# Editing a nanobody against a calponin-homology domain protein

Our target is a calponin-homology (CH) domain-containing protein from Amphimedon queenslandica.

Target sequence: MSSLVEEMESKTSLDAEWKRIQEKTFTRWCNEQLKYREIVLSDLAEGLSNGVNLIHLLELLSTKPLGRYNKKPRVHAQRMENVDMALNFITKIEKIRLVNIGSGDIVGGNKKLILGLIWTLILHYQINLGLGLNDKSKNQKMSAKKALLGYINSKIPEKNIKDFTSDWNDGTAVAALVDGIAPGLCPEAETMDPKDALANAQHAMKLAEDWLSVPMNYRIM

Starting nanobody, numbered sequentially along the chain: QVQLQESGGGLVQAGGSLRLSCAASGRIFYTLLEGWYRQAPGKERELVATIDFRGRTKYADSVRGRFTIARDNAKNTVYLQMNSLNPEDTAVYYCNALAYPNPDGPSYDYWGQGTQVTVSS

Backbone model:
């Protein structure tokens, strides 16, 4: 068996596993928001396709009403109207950039594009706002380092991170953070051997780049 | 059918403190955002503070550090603690809730009738 064939087969199996994990993780994330309206999605693409739950999700994330929509859409046009309103809210009110996604993709249940949409919402509402990057205070604000440590420890409290140096040396903290931001993305974080520091860090950084679009200083092993 | 009732206003000397309360009555199914606004004579109503259903707060620059908004979910009441008051804080204070009284219906902005706060020098 050639090294190239084994590498291709391993990558294909890894990509399929990560897609399944990503779909499960993003469904859980949506449900953590939607629980405030007693909504539970069992299937992400189907659950969002008529626009109703997407509108609920956006109202919960933004704390803004989107307006009047079809509460119980019965036909394709009503589903399209709901999803059009949601996408307009995202792009025109919240000023969030969307790429290569239209209302038909969501109503049609396109899993890849729906996952991309949900990731974009996670990035905007959970990461950017959680770091306070859009909050401009005139008063003395908490240092960026202290705020970032607080955010990190809210995601991986079990690691008890106190610095940006020694606590990160074995790569297990960065792996845990990737999994903490998107639960289930790096399940190996719990079982990583600290002695494999470079491999741990490279694996976690690759997952973050491939699935989270996080610009990281990244090296191939 | 949802009503908001403010209380706790009154006359206070500069440097003093007041705590406003906003109690909601009637059926509220979901709340998105609650807050306090104020309107001085001859001026437009302005935002003072908000608190969302998760407890996240925002403040107008003019009151940051002096005012604190808080919610008591058990009592369905929102508070505004106002410290270090000055005469420019004199206004009618209104509480506001953006909420759904019915899970199948639209959202509404609910407003209280207002409570006067007067800060004398």
């Amino acid at each position: 068996m050639s090294s190239l064939v084994e590498e291709m087969e391993s990558k294909t199996s890894l990509d399929a596993e990560w897609k399944r994990i990503q779909e499960k993780t993003f469904t859980r994330w949506c449900n953590e928001q939607l629980k405030y309206r007693e909504i539970v999605l069992s299937d992400l693409a189907e659950g969002l396709s008529n626009g109703v739950n997407l509108i609920h999700l956006l109202e919960l994330l933004s704390t803004k009403p989107l307006g009047r929509y079809n509460k119980k859409p019965r036909v394709h046009a009503q589903r399209m109207e709901n999803v059009d309103m949601a996408l307009n809210f995202i792009t025109k009110i919240e000023k969030i950039r969307l790429v290569n996604i239209g209302s038909g993709d969501i109503v049609g249940g396109n899993k890849k594009l729906i996952l991309g949409l949900i990731w974009t919402l996670i990035l905007h509402y959970q990461i950017n706002l959680g770091l306070g990057l859009n909050d401009k205070s005139k008063n003395q604000k908490m240092s960026a380092k202290k705020a970032l440590l607080g955010y990190i420890n809210s995601k991986i409290p079990e690691k008890n991170i106190k610095d940006f140096t020694s606590d990160w040396n074995d790569g297990t903290a960065v792996a845990a953070l990737v999994d903490g931001i998107a639960p289930g993305l790096c399940p190996e974080a719990e079982t990583m051997d600290p002695k494999d520091a470079l491999a741990n860090a490279q694996h976690a950084m690759k997952l973050a780049e491939d699935w989270l679009s996080v610009p990281m200083n990244y090296r191939i092993m | 059918q949802v009503q908001l009732q403010e209380s706790g206003g009154g006359l206070v000397q500069a440097g003093g403190s007041l705590r406003l309360s906003c109690a909601a009555s009637g059926r509220i199914f979901y709340t998105l955002l609650e807050g306090w606004y104020r309107q001085a004579p001859g001026k437009e109503r302005e935002l003072v503070a908000t608190i969302d259903f998760r407890g996240r707060t925002k403040y107008a620059d003019s009151v940051r550090g002096r005012f604190t908004i808080a919610r008591d979910n058990a009592k369905n009441t929102v508070y505004l603690q106002m410290n270090s008051l000055n005469p420019e804080d004199t206004a009618v204070y209104y509480c506001n809730a953006l909420a759904y009284p019915n899970p199948d219906g639209p959202s509404y902005d609910y407003w209280g009738q207002g409570t006067q706060v007067t800060v004398s020098s």

Every structure and binding outcome here comes from computation, not from measurement.

## Y30I

Following Y30I, predicted binding to the target is enhanced. In the starting binder, this CDR1 tyrosine rests against the target's R37. Isoleucine settles against the target's Y36 instead, while the binder's F29 takes up the contact with R37. Over in CDR3, the backbone of G105 gains a hydrogen bond to the target's Y69.

A compact, greasy side chain suits an aromatic ring, and it may also leave room for its neighbours to seat themselves. Y30I becomes the running best.

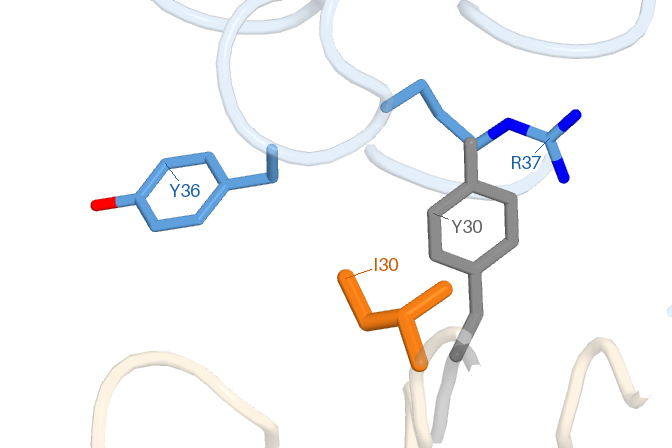
Y30I beside the target's Y36 and R37, with the old side chain in gray, the new one in orange and target residues in blue. Only one of the repeated predictions is pictured each time, with dashes for its possible hydrogen bonds; the description keeps to bonds found in a majority of the models.

## I30R

For the I30R variant, we'd expect binding to be much stronger than the running best's. Arginine keeps isoleucine's contact with the target's Y36, adds a hydrogen bond to that residue's backbone, and forms a salt bridge with the target's E38. Backbone hydrogen bonds also appear from the binder's T31 to Y36 and from its G105 to R37.

Arginine seems to do double duty: its stem lies against the ring while its charged tip finds polar partners. We carry R30 forward in the running best.

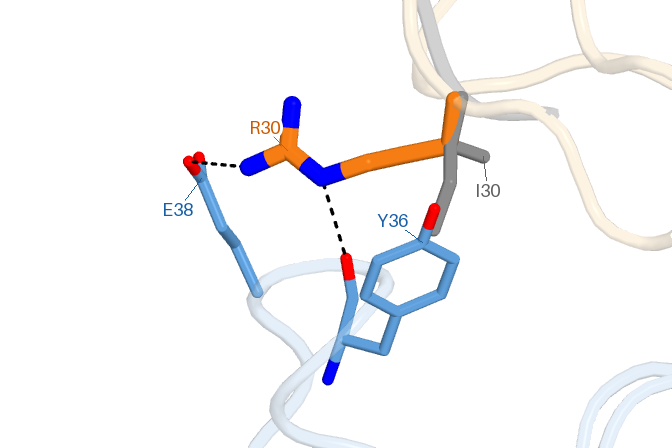
I30R with the target's Y36 and E38.

## F53S, L98V and P106A

The predicted outcome of F53S, L98V and P106A for engagement of the target is a large loss. In the running best, F53 in CDR2 nestles among the target's Y36, L60 and T63. In CDR3, L98 leans on the target's K64 and P65, and P106 grazes G67 and Y69.

All three replacements are smaller, and the mutant cannot be placed reliably on the target. Lost nonpolar surface is a plausible cause, but we can't single out an edit. None is kept.

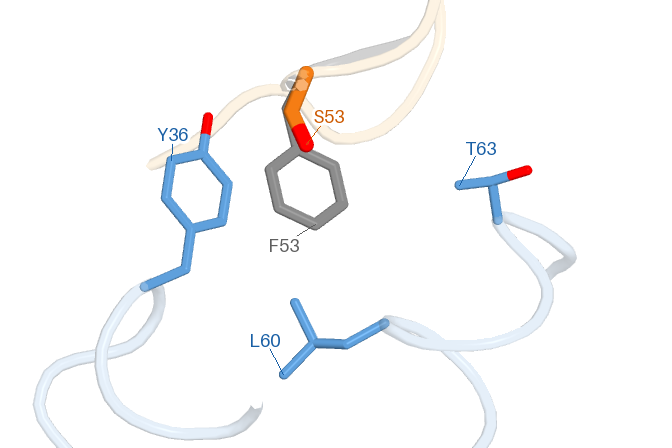
F53S near the target's Y36, L60 and T63, with the mutant laid onto the earlier design's pose.

## F53L

Summary line: F53L and predicted binding to the target. Direction: sharply downward. Here we change only the CDR2 phenylalanine that sits against the target's Y36, L60 and T63, and again no dependable binding arrangement emerges.

Leucine is still hydrophobic, so greasiness alone appears insufficient. This patch probably needs the breadth and flat shape of a ring, which neither leucine nor serine offers. F53 stays.

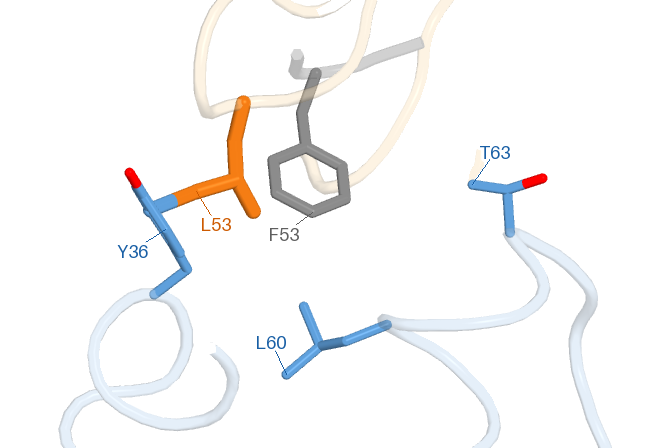
F53L with the target's Y36, L60 and T63.

## R30L

Carrying R30L, the binder is predicted to be impaired in binding relative to the running best. Leucine lies against the target's R37, giving up arginine's hold on Y36 and its salt bridge with E38. The backbone hydrogen bonds from the binder's T31 and G105 to the target's Y36 and R37 go too.

These are the bonds that arrived with arginine, which suggests that its reach and charge help organize the neighbourhood. We keep R30.

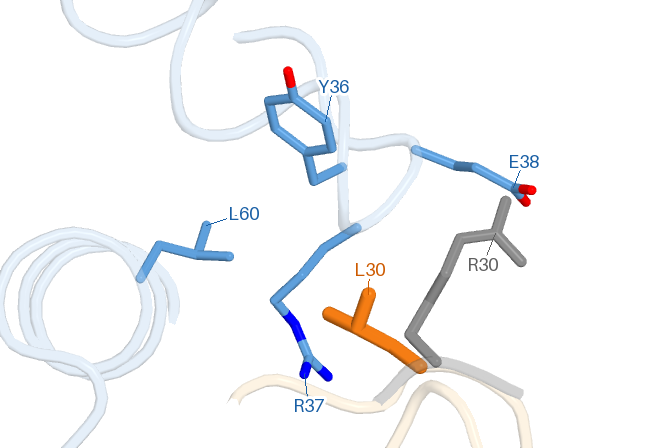
R30L amid the target's Y36, R37, E38 and L60.

## F29L

Swapping in F29L is expected to leave the binder a much weaker binder of the target. The CDR1 phenylalanine covers the target's R37 and E38, whereas leucine finds no lasting contact.

CDR3 rearranges as well. The binder's Y100 trades its hydrogen bond to the target's E59 for one to the backbone of Y36, and G105 loses its bond to Y69. New contacts from the binder's L98 to T63 and S107 to R37 evidently don't compensate. An aromatic face is a good partner for arginine, and it may steady the whole arrangement. F29 stays.

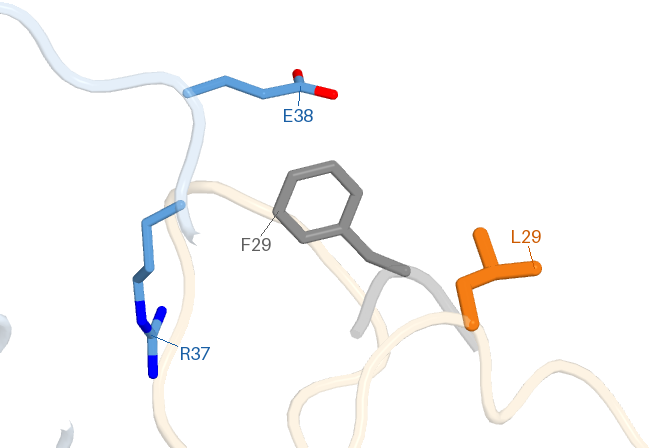
F29L with the target's R37 and E38.

## P106V

Following P106V, predicted binding to the target is greatly reduced. This CDR3 proline only brushes the target's G67 and Y69. With valine, the binder shifts, the new side chain just reaches the target's K112, and the binder's G105 loses its hydrogen bond to Y69.

Why should so light a contact matter? Proline restricts the backbone, so its likely job is to hold the loop in shape. We retain it.

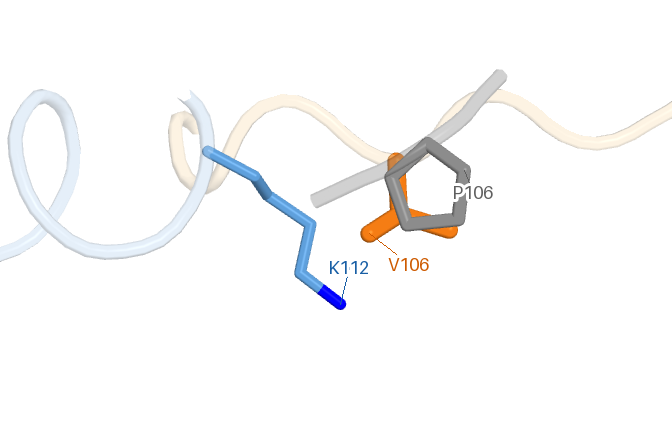
P106V and the target's K112, with the old binder laid onto the new pose.

## R56Q, L98F and Y108R

For the variant with R56Q, L98F and Y108R, we'd expect binding to be far weaker than the running best's. Originally, R56 in CDR2 skims the target's L61 and T63, and Y108 in CDR3 skims R68. Neither replacement holds a contact.

The binder docks differently, with F98 against the target's K11 and D15, where L98 had met K64 and P65. The larger ring may fit the original spot poorly, but with three edits together that is only a guess. We discard all three.

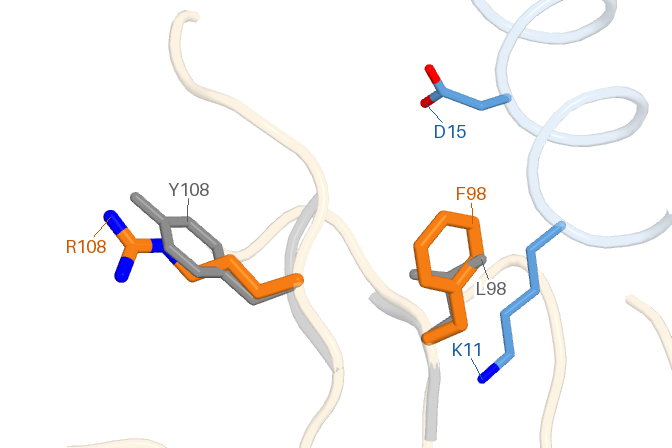
L98F and Y108R with the target's K11 and D15, the old binder being laid onto the new pose.

## S107A

The predicted outcome of S107A for engagement of the target is essentially no change. This CDR3 serine hydrogen-bonds to the target's E59. Alanine, lacking the hydroxyl, only just touches it, and the binder's G105 also loses its bond to the target's R37.

Both bonds therefore look dispensable, perhaps because exposed polar groups can bond to water nearly as well. With nothing gained, the running best keeps serine.

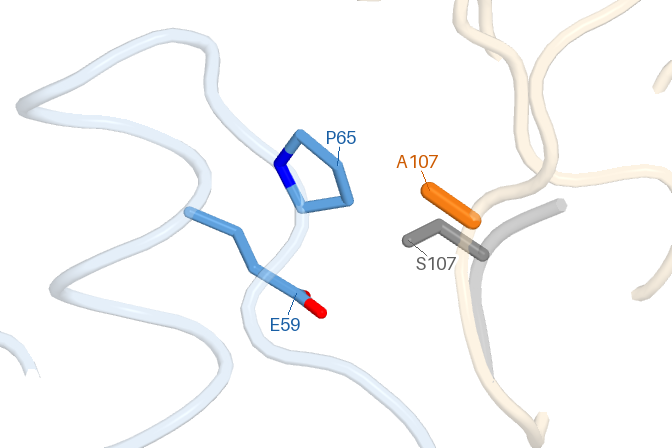
S107A beside the target's E59 and P65.

## Y100W

Summary line: Y100W and predicted binding to the target. Direction: none to speak of. The CDR3 tyrosine lies against the target's R37 and E59 and hydrogen-bonds to both. Tryptophan keeps the packing and the E59 bond and extends to L60, but drops the bond to R37.

Elsewhere, the binder's L32 meets the target's T63 and its P106 meets R68, while G105 lets go of R37. Extra packing seems to balance lost hydrogen bonds. The running best is unchanged.

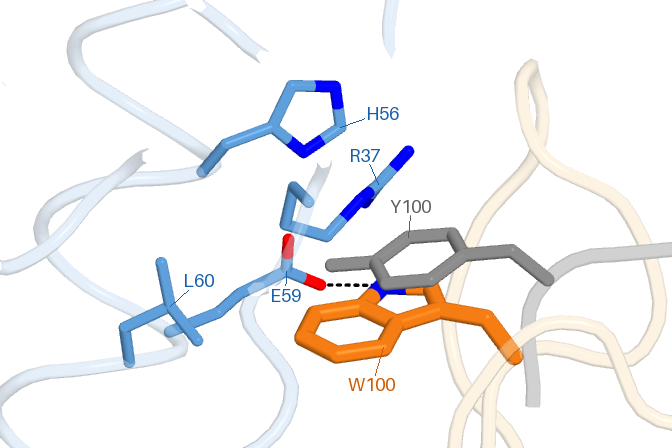
Y100W among the target's R37, H56, E59 and L60.

## D104Y

Carrying D104Y, the binder is predicted to be severely impaired in binding relative to the running best. This CDR3 aspartate makes only glancing contact with the target's R37, Y69 and K71. The mutant adopts another pose, with tyrosine against the target's G116 and W119.

That new contact comes at the expense of the original arrangement. Aspartate's negative charge may suit the nearby arginine and lysine, or it may help shape the loop. D104 stays.

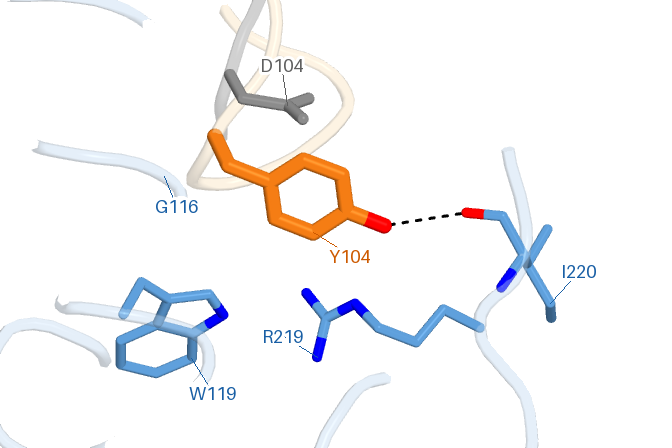
D104Y with the target's G116, W119, R219 and I220, the old binder being laid onto the new pose.

## G105D

Swapping in G105D is expected to make the nanobody a far weaker binder of the target. In the running best, this CDR3 glycine hydrogen-bonds through its backbone to the target's R37 and Y69. With aspartate, the binder's position becomes uncertain.

Glycine permits close approach and backbone angles that other residues resist, so a side chain may crowd or distort this turn. We keep glycine.

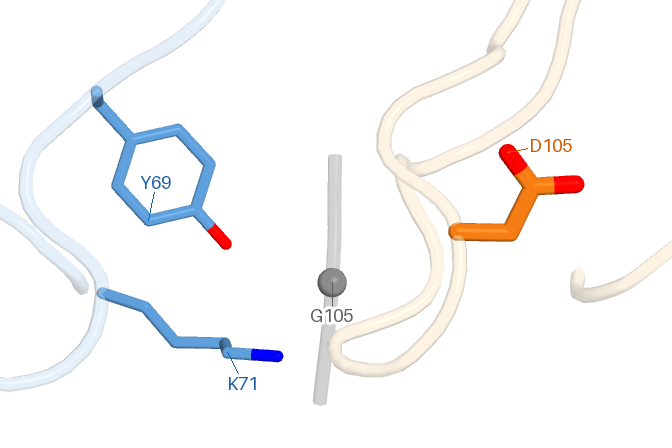
G105D near the target's Y69 and K71, with the mutant laid onto the earlier design's pose.

## S107H

Following S107H, predicted binding to the target is sharply reduced. Serine's hydrogen bond to the target's E59 gives way to a complex with no trustworthy geometry.

Since alanine is tolerated here, losing that bond is unlikely to be the explanation. More probably, histidine's ring is too big for the space. The edit is dropped.

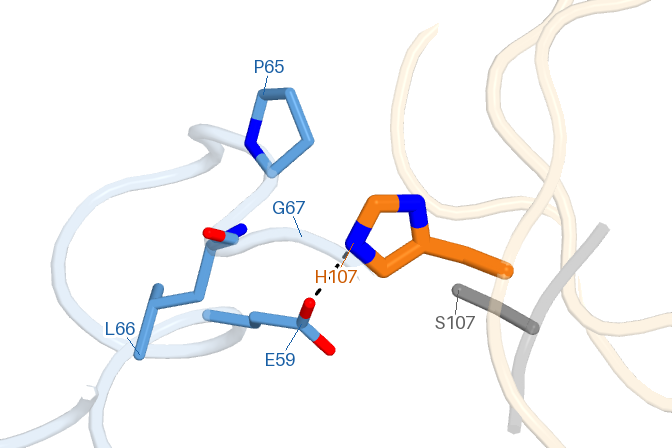
S107H with the target's E59, P65, L66 and G67.

## F29M, T31I and S107R

For the variant with F29M, T31I and S107R, we'd expect binding to fall far below the running best's. The original residues engage the target at R37 and E38 through F29, at Y36 through the backbone of T31, and at E59 through S107. The mutant has no convincing placement.

Losing the ring at 29 and adding bulk at 107 both echo earlier setbacks, but neither is isolated here, and T31I may or may not contribute. None goes forward.

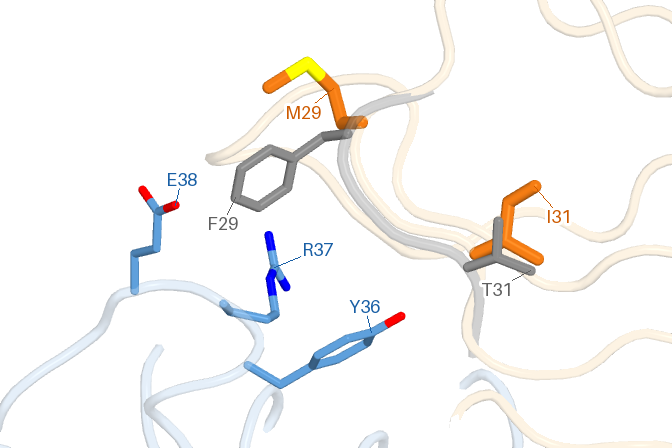
F29M and T31I near the target's Y36, R37 and E38, with the mutant laid onto the earlier design's pose.

## D104S

The predicted outcome of D104S for engagement of the target is a large loss. Of aspartate's light contacts with the target's R37, Y69 and K71, serine retains only a brush with R37. The effects reach CDR1: the binder's R30 loses its salt bridge to E38, T31 its bond to Y36, and L32 its contact with L60.

Small serine and large tyrosine both fare badly, so bulk alone is not the issue. Aspartate's charge or its influence on loop shape is the likelier asset, and we keep it.

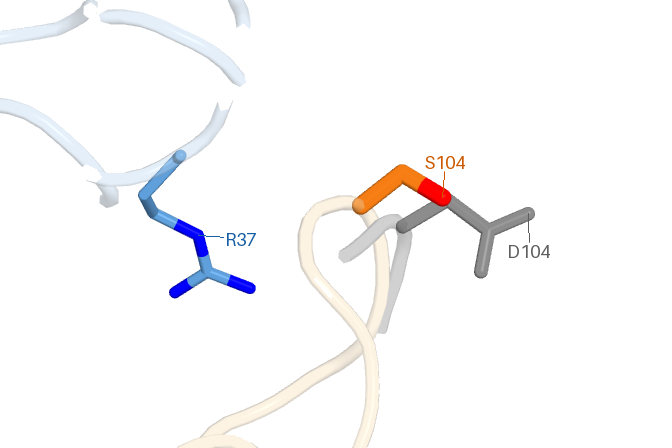
D104S and the target's R37, with the old binder laid onto the new pose.

## R56I, Y100W and P103R

Summary line: R56I, Y100W and P103R, and predicted binding to the target. Direction: upward. In CDR3, R103 preserves proline's backbone hydrogen bond to the target's R37 and adds a salt bridge with E38. W100 again covers R37, E59 and L60 and bonds to E59. In CDR2, I56 gives up arginine's faint touch on the target's L61 and T63.

As with Y100W alone, the binder's L32 and P106 gain packing and G105 loses its R37 bond. The binder's F29 also leaves E38, and its R54 releases the backbone of L60.

Because Y100W alone makes little difference, the new salt bridge is an attractive explanation, though we can't separate it from R56I or a joint effect. All three edits enter the running best.

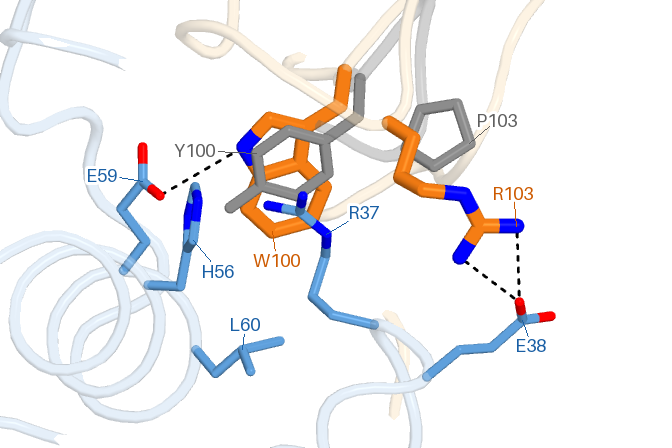
Y100W and P103R with the target's R37, E38, H56, E59 and L60.

## S107D

Carrying S107D, the binder is predicted to be greatly impaired in binding relative to the running best. Where serine hydrogen-bonds to the target's E59, aspartate would bring one negative charge up against another, and no reliable complex results.

Repulsion may add to the crowding suggested by histidine. Only the small, neutral serine and alanine are tolerated among the residues tried. S107 stays.

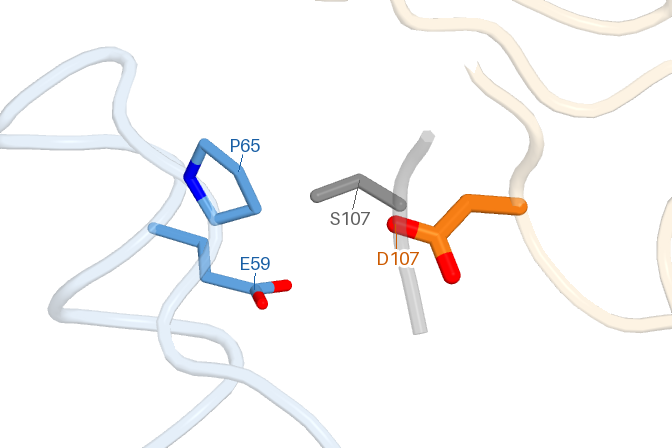
S107D beside the target's E59 and P65.

## What this target wants from a binder

The best design overall carries Y30R, R56I, Y100W and P103R. It is predicted to bind far better than the start, with a confidently modelled interface.

Final sequence: QVQLQESGGGLVQAGGSLRLSCAASGRIFRTLLEGWYRQAPGKERELVATIDFRGITKYADSVRGRFTIARDNAKNTVYLQMNSLNPEDTAVYYCNALAWPNRDGPSYDYWGQGTQVTVSS

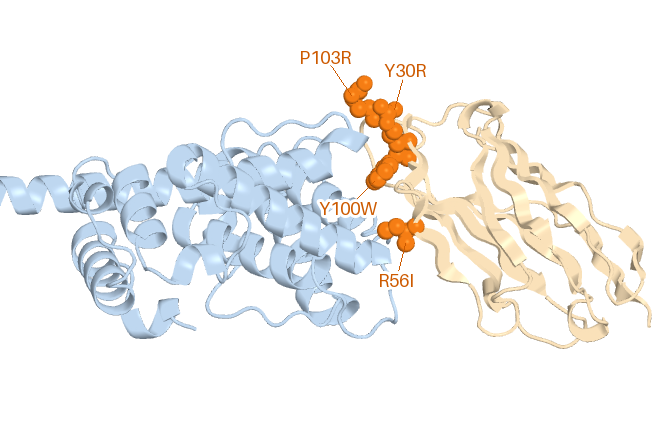
The whole final complex, with the target in pale blue, the binder in pale orange and side chains that differ from the start as orange spheres.

Around the target's Y36, R37 and E38, the predictions favor arginine at binder position 30 and phenylalanine at 29, supported by the backbone of T31. Arginine at 103 also pairs with E38, though its benefit is seen only in combination.

Against the target's Y36, L60 and T63, they favor phenylalanine at binder position 53, with L32 and D52 packing nearby. Position 100 accepts tyrosine or tryptophan over the target's R37 and E59. The binder's L98 covers K64 and P65, although it is never edited alone.

In CDR3, the predictions favor keeping D104, G105 and P106, which run along the target's loop near Y69, and a small, neutral residue at 107 facing E59. They argue against trading the rings at 29 and 53 for leucine, putting bulk or negative charge at 107, and assuming that a lightly touching loop residue is free to change.